A phenylalanine on a helix, with glutamates and glutamines nearby, marked the site where a nanobody was modelled against a ParB/Spo0J HTH domain-containing protein from Cyanophyceae.

Target: MSWESFVSSRLPLLNLPDEVIEALRQGQIEYTKAQAIARLKDTQARQALLFEAIQENLSLKEILERIRLQRKPQEKPQSLKTLFKETSNRLQKAKFWDNPEKQQVLEKLLKQMEALLAEE

Starting nanobody: DVQLVESGGGLVQAGGSLRLSCAASGFTDSNHNMYWGRQAPGKGREWVSGINSKTGFKAYASSVKGRFTISRDNAKNTLYLQMNNLKPEDTALYYCARPYYRGSHGYYWGQGTQVTVSS

Predicted structure:
């Protein structure tokens, strides 16, 4: 079915954003996924989601979840190195060094860390 | 420490060309998707172009298609935007962007580089 024939037989396509129509015309994405992405009003977010959906072959479920999360701030990832530095600083300043139970837990953790270093 | 640093902006006459660069560093994940966006004064942000550097797939906003070319030099970890036949409506702060991680809806972005196109 040509894109022109598809549009004339499927009136909902007449309201799709241009970038979504182009992706359909190029065969890059399925119609149901394109309809879902078109629901996103923020043009920048919609074009980014369209790109990701094509490149990562997102399922319809994943696309709908992405749309749901658009208004939710996503936390910037914290590197393990940064997390280690911050946790170490907090441990040095914590009062739990006077608590024998917490000292035992920390000793176990330190031994596990030493084991990781020995694998080198 | 993740960094995106744009350069190559400036003042150019309509019909002219500029090449923007975005130096990327500090990324440890396998995400290959990167984007160019722009924001004109008093307007919302506009997605301009994207590339998957693993597959070579590229996409462009309709307003720039045929005039702009996105590319990446993996050896230099640098993203480029070649802008030809520039128009006054292309005047904007241009920034590169990258998802926090594969599948993320949040982005790292740089501070941007100004492009001003005079008539």
């Amino acid at each position: 079915m040509s894109w022109e024939s598809f549009v004339s037989s499927r009136l909902p396509l007449l309201n799709l954003p241009d970038e979504v129509i182009e992706a359909l015309r190029q065969g890059q994405i399925e119609y149901t996924k394109a309809q879902a992405i078109a629901r996103l009003k923020d043009t920048q977010a919609r074009q980014a989601l369209l790109f990701e959906a094509i490149q990562e072959n997102l399922s319809l479920k994943e696309i709908l979840e992405r749309i749901r999360l658009q208004r939710k701030p996503q936390e910037k990832p914290q590197s393990l190195k940064t997390l280690f530095k911050e946790t170490s600083n907090r441990l040095q300043k914590a009062k739990f060094w006077d608590n024998p139970e917490k000292q035992q837990v920390l000793e176990k953790l330190l031994k596990q860390m030493e084991a990781l270093l020995a694998e080198e | 420490d993740v960094q995106l640093v744009e350069s190559g902006g400036g003042l150019v006459q309509a019909g002219g060309s500029l090449r923007l660069s975005c130096a990327a560093s500090g990324f440890t994940d396998s995400n290959h998707n990167m984007y160019w966006g722009r924001q004109a004064p008093g307007k919302g942000r506009e997605w301009v172009s994207g590339i998957n550097s693993k597959t070579g797939f590229k996409a462009y906003a309709s307003s720039v298609k045929g005039r702009f070319t996105i590319s990446r030099d993996n050896a230099k970890n640098t993203l480029y935007l070649q802008m030809n036949n520039l128009k006054p409506e292309d005047t904007a702060l241009y920034y590169c962007a990258r998802p926090y991680y594969r599948g993320s809806h949040g982005y790292y972005w740089g501070q941007g580089t100004q492009v001003t196109v005079s008539s």

All structures and outcomes came from computation, not from experiment. Numbering runs sequentially along each chain, without an antibody scheme.

Initially, the binder's Asn33, Tyr35, Trp47, Phe57 and Ala59 surrounded that phenylalanine, Phe51, while CDR3 lay along the target loop from Gln74 to Pro77. Each mutant was made from the best design so far, the parent sequence, and its edits were carried forward only if it ranked higher.

## Mutant 1: I51W/Y107F

The predicted effect of I51W/Y107F on binding was detrimental. Binder Trp51, like the isoleucine, only grazed target Phe51, while Phe107 settled against target Ala48 and Gln70. The nanobody shifted, and its Asn52 traded a hydrogen bond with target Gln55 for one with Glu56.

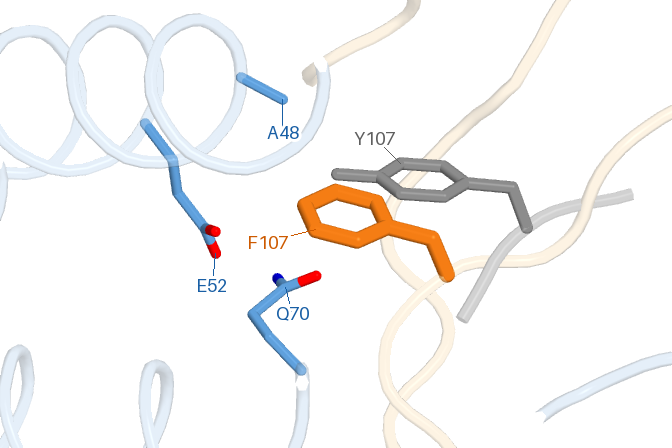
Y107F is shown with the old side chain gray, the new one orange, and target Ala48, Glu52 and Gln70 blue. The close-ups each come from a single predicted structure, whose polar contacts are dashed; only those that persist from model to model count as bonds in the text.

## Mutant 2: N52Y/G106H

In silico, the affinity of N52Y/G106H declined sharply relative to the parent sequence. Binder Asn52 had hydrogen-bonded to target Gln55, and the Gly106 backbone to target Gln74. The mutant could not be placed reliably; either larger side chain may have crowded its partner.

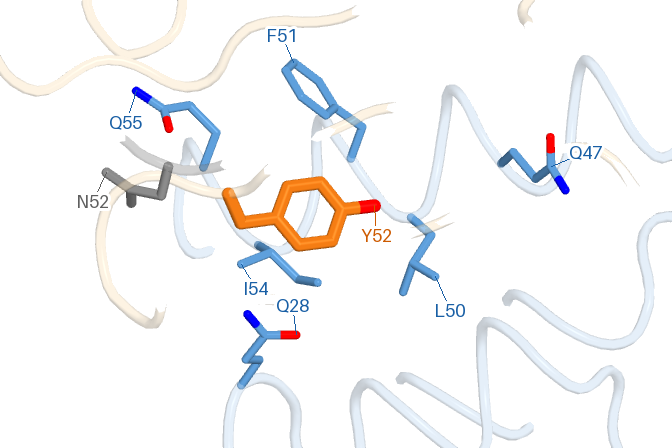
N52Y is shown with target residues including Phe51 and Gln55.

## Mutant 3: Y101H/G106H

Against the parent sequence, Y101H/G106H was predicted to bind more weakly. Both original residues had hydrogen-bonded to target Gln74, and the tyrosine had also rested on target Pro77. No dependable complex emerged to explain the decline.

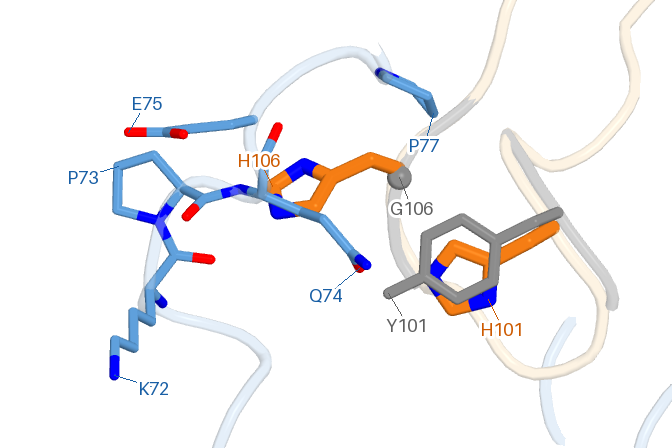
Y101H/G106H is overlaid on the parent pose near target Gln74 and Pro77.

## Mutant 4: Y101G

Once Y101G was made, the modelled interaction was undermined. Glycine kept none of the tyrosine's contacts with target Gln74 and Pro77, and binder Tyr100 slipped off target Gln74 and Glu75. The ring probably helped hold CDR3 against the target.

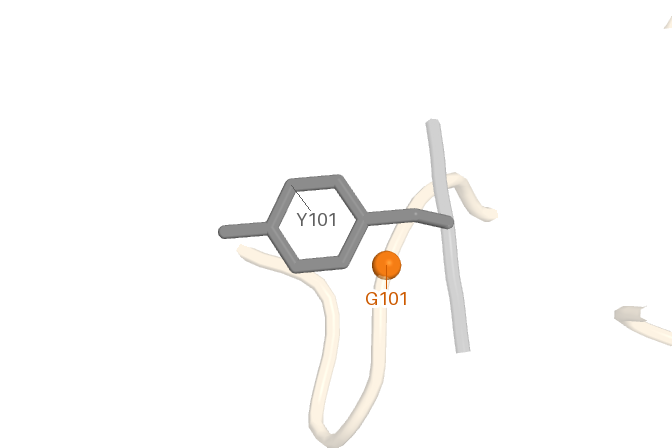
Y101G is shown with the parent overlaid on the new pose and no target residue near enough to draw.

## Mutant 5: N33W

Engineered into the parent sequence, N33W greatly loosened predicted binding. Binder Asn33 had touched target Phe51 and hydrogen-bonded to Glu56. Tryptophan gave no credible pose, perhaps because it was too bulky to fit against this helix.

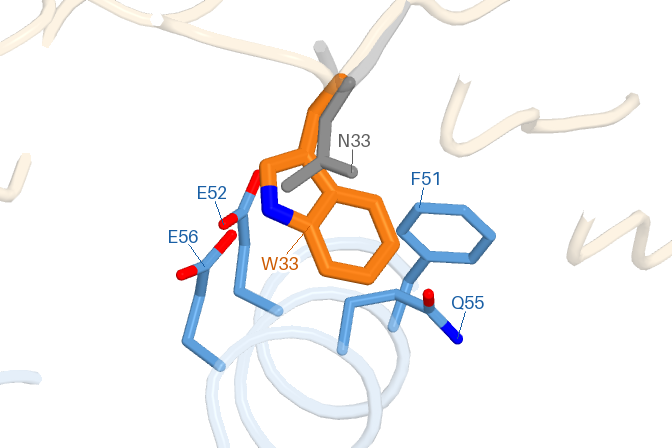
N33W is overlaid on the parent pose near target Phe51 and Glu56.

## Mutant 6: R102H

In the R102H mutant, predicted recognition of the target was poorer than in the parent sequence. Binder Arg102 had formed a salt bridge with target Glu56; histidine merely brushed target Leu83 in a shifted pose. Being shorter and mostly neutral, it probably could not replace the charge pair.

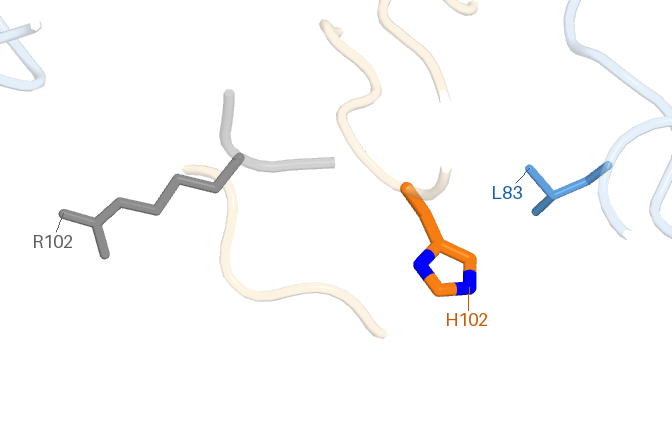
R102H is shown near target Leu83, with the parent overlaid on the new pose.

## Mutant 7: Y100R

The computed effect of Y100R on binding was severely detrimental. Binder Tyr100 had lain along target Gln74, Glu75, Lys76 and Pro77. Arginine left the pose uncertain, suggesting that a flexible cation was a poor substitute for the ring.

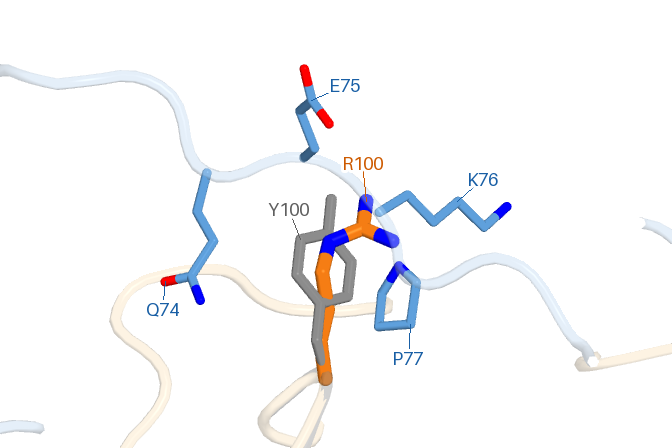
Y100R is overlaid on the parent pose beside target Gln74 through Pro77.

## Mutant 8: N31Y

In silico, the affinity of N31Y improved over the parent sequence. Binder Asn31 had made no lasting contact, whereas tyrosine hydrogen-bonded to target Glu52 and leaned on Glu56. Its longer reach apparently outweighed lost bonds to target Glu22, Gln55 and Arg66. The edit was carried forward.

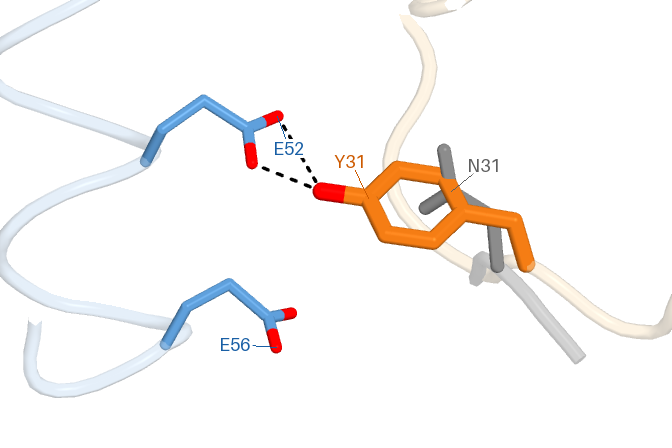
N31Y is shown with target Glu52 and Glu56.

## Mutant 9: N33S/P99R

Against the parent sequence, N33S/P99R was predicted to bind more strongly. Binder Ser33 gave up asparagine's contacts with target Glu52 but stayed on Phe51 and bonded to Glu56 through both backbone and side chain. Binder Arg99 formed a salt bridge with target Glu52, which proline had scarcely reached, despite the like charge of target Arg66 nearby. As the pose shifted, binder Tyr31 gained a hydrogen bond to that arginine, and binder Tyr35 left target Phe51 and Glu52. Both edits were kept, their separate contributions unknown.

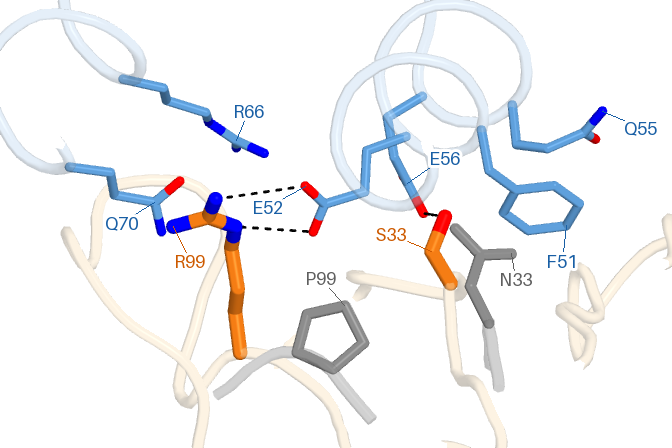
N33S/P99R is shown with target Phe51, Glu52, Glu56 and Arg66.

## Mutant 10: S33N/G103Y

Once S33N/G103Y was made, the modelled interaction was badly undermined. The restored asparagine lacked serine's backbone bond to target Glu56, while the new tyrosine pressed against target Arg90. The binder moved, and its Tyr31 lost hold of target Glu52 and Glu56. Either edit could have been responsible.

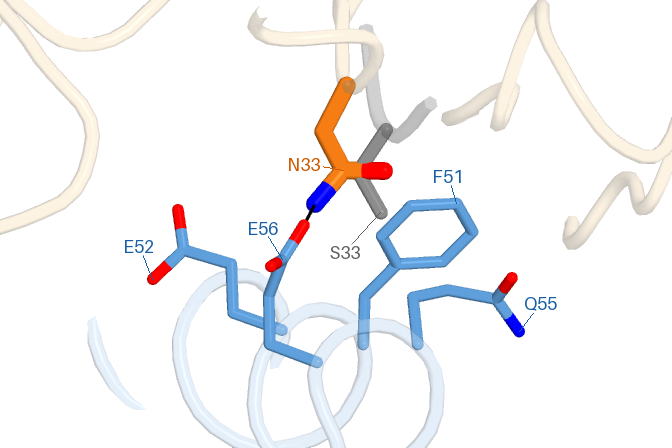
S33N is shown with target Phe51, Glu52, Gln55 and Glu56.

## Mutant 11: Y31R/G106T

Engineered into the parent sequence, Y31R/G106T greatly loosened predicted binding. Binder Arg31 kept none of tyrosine's contacts with target Glu52, Glu56 and Arg66, although its charge complemented the glutamates. In the shifted pose, binder Thr106 reached target Leu83 and Glu86, apparently without compensating.

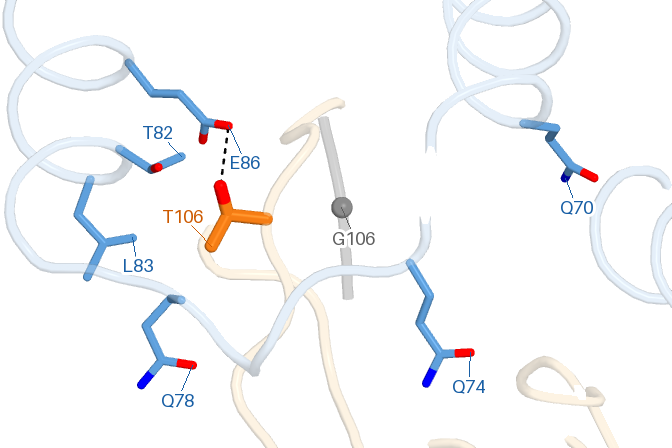
G106T is shown with target residues including Leu83 and Glu86.

## Mutant 12: S104R/Y108I

In the S104R/Y108I mutant, predicted recognition was poorer than in the parent sequence. Binder Arg104 stayed on target Leu83 and added bonds to Gln78 and Glu86, while Ile108 met target Pro77. However, binder Tyr100 withdrew from target Gln78 and Ser79, which may have offset the gains.

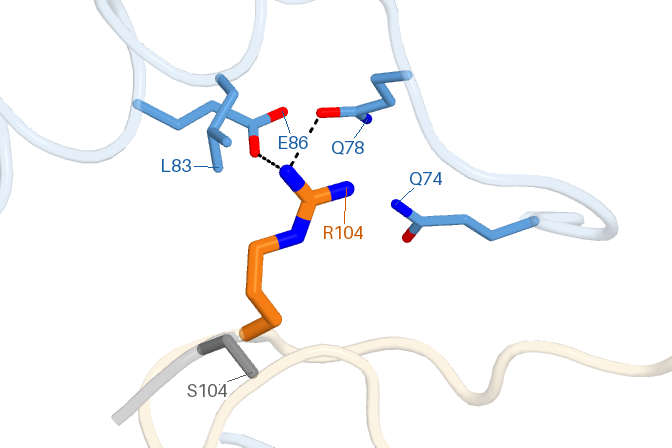
S104R is shown with target Gln78, Leu83 and Glu86.

## Mutant 13: Y31R/Y108P

The predicted effect of Y31R/Y108P on binding was strongly detrimental. No trustworthy pose was found. The binder had again lost the tyrosine bridging target Glu52 and Arg66, and although its Tyr108 had made little contact, proline may have distorted CDR3.

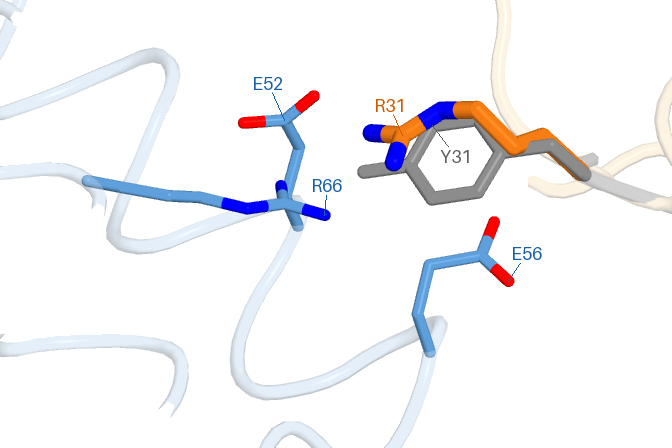
Y31R is overlaid on the parent pose near target Glu52, Glu56 and Arg66.

## Mutant 14: T55S

In silico, the affinity of T55S fell far below that of the parent sequence. Serine hydrogen-bonded to target Gln55, which threonine had only skimmed, but binder Tyr31, Arg45 and Tyr100 each lost a contact. These changes did not readily explain so large a penalty for removing a methyl group.

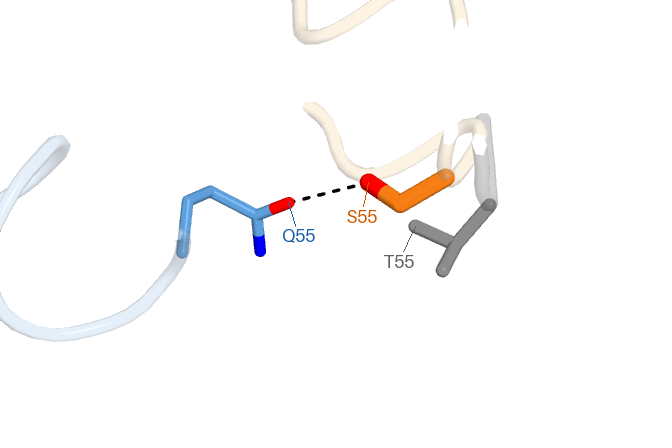
T55S is shown with target Gln55.

## Mutant 15: Y101W/G103N

Against the parent sequence, Y101W/G103N was predicted to bind more strongly. Binder Tyr101 had by now come to rest on target Leu83; tryptophan covered Leu80 as well, plausibly burying more hydrophobic surface. Binder Asn103 lay lightly against target Glu62 and Arg66, whereas glycine had grazed Arg90. Neither edit was tested alone, and both were kept.

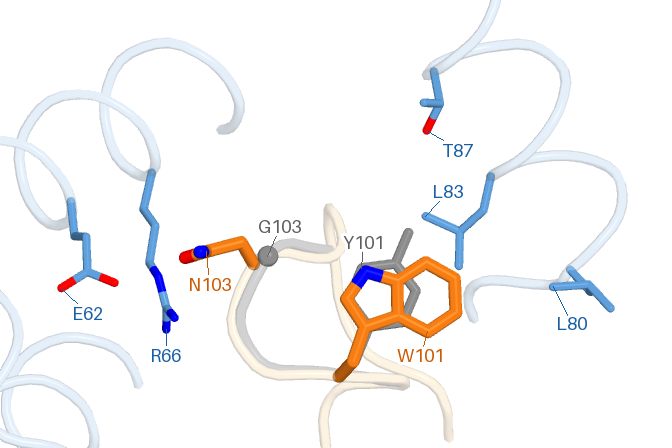
Y101W/G103N is shown with target Glu62, Arg66, Leu80 and Leu83.

## Mutant 16: R102Y

Once R102Y was made, the modelled interaction was severely undermined. Binder Arg102 had formed a salt bridge with target Glu62 and hydrogen bonds with Arg66 and the Glu56 backbone. Tyrosine only brushed target Arg90 in a shifted pose, again suggesting a need for arginine's charge and reach.

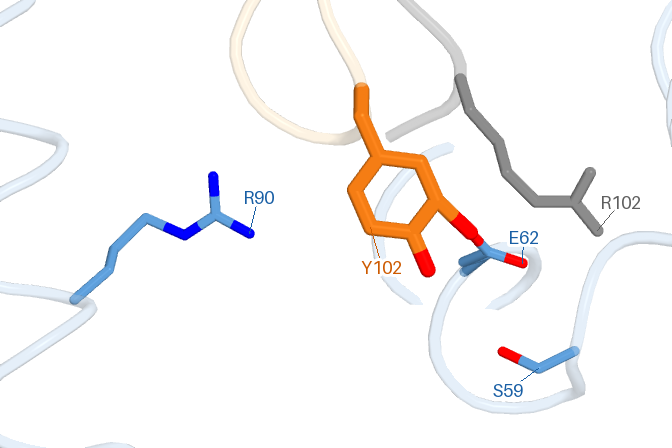
R102Y is shown near target Ser59, Glu62 and Arg90, with the parent overlaid on the new pose.

## Mutant 17: S33G/N52S

Engineered into the parent sequence, S33G/N52S greatly loosened predicted binding. Binder Ser33 had engaged target Phe51 and Glu56, and Asn52 had held target Gln55. Trimming both side chains may have broken their hydrogen bonds, but the pose was too uncertain to tell.

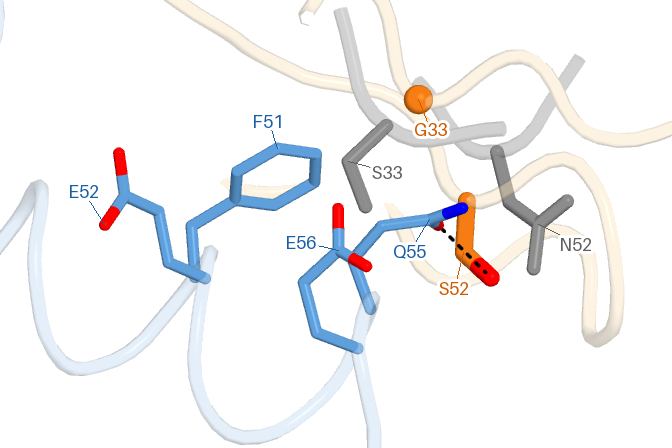
S33G/N52S is shown with target Phe51, Glu52, Gln55 and Glu56.

## The final design

The best design was mutant 15, which carried N31Y/N33S/P99R/Y101W/G103N. Its interface was modelled with confidence, and its predicted binding was far better than that of the starting nanobody.

Final nanobody: DVQLVESGGGLVQAGGSLRLSCAASGFTDSYHSMYWGRQAPGKGREWVSGINSKTGFKAYASSVKGRFTISRDNAKNTLYLQMNNLKPEDTALYYCARRYWRNSHGYYWGQGTQVTVSS

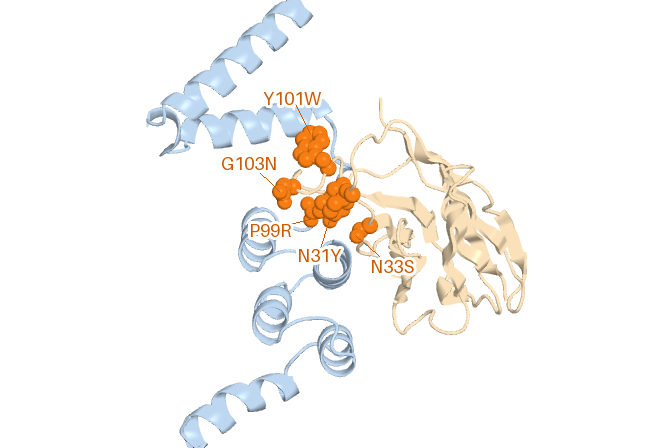
The final complex is shown with the target pale blue, the binder pale orange, and side chains that differ from the start as orange spheres.

The predictions favored a binder that covered target Phe51 with Trp47, Phe57 and Ala59 and satisfied the polar residues around it. On the binder, this meant tyrosine at 31 and arginine at 99 for target Glu52, a small polar residue at 33 for target Glu56, asparagine at 52 for target Gln55, and arginine at 102 for target Glu62. Large aromatics at binder positions 100 and 101 suited the hydrophobic patch of target Leu80 and Leu83.

The predictions disfavored bulk at binder position 33, arginine at 100, glycine at 101, serine at 55, and either ring tried at 102. Arginine at 31 and replacements at 52 and 106 also fared poorly, though they were only tested alongside other edits. New contacts were favored when they reinforced the network around target Glu52 and Glu56 or extended the cover over the leucines, and not when binder Tyr31 lost its hold in exchange.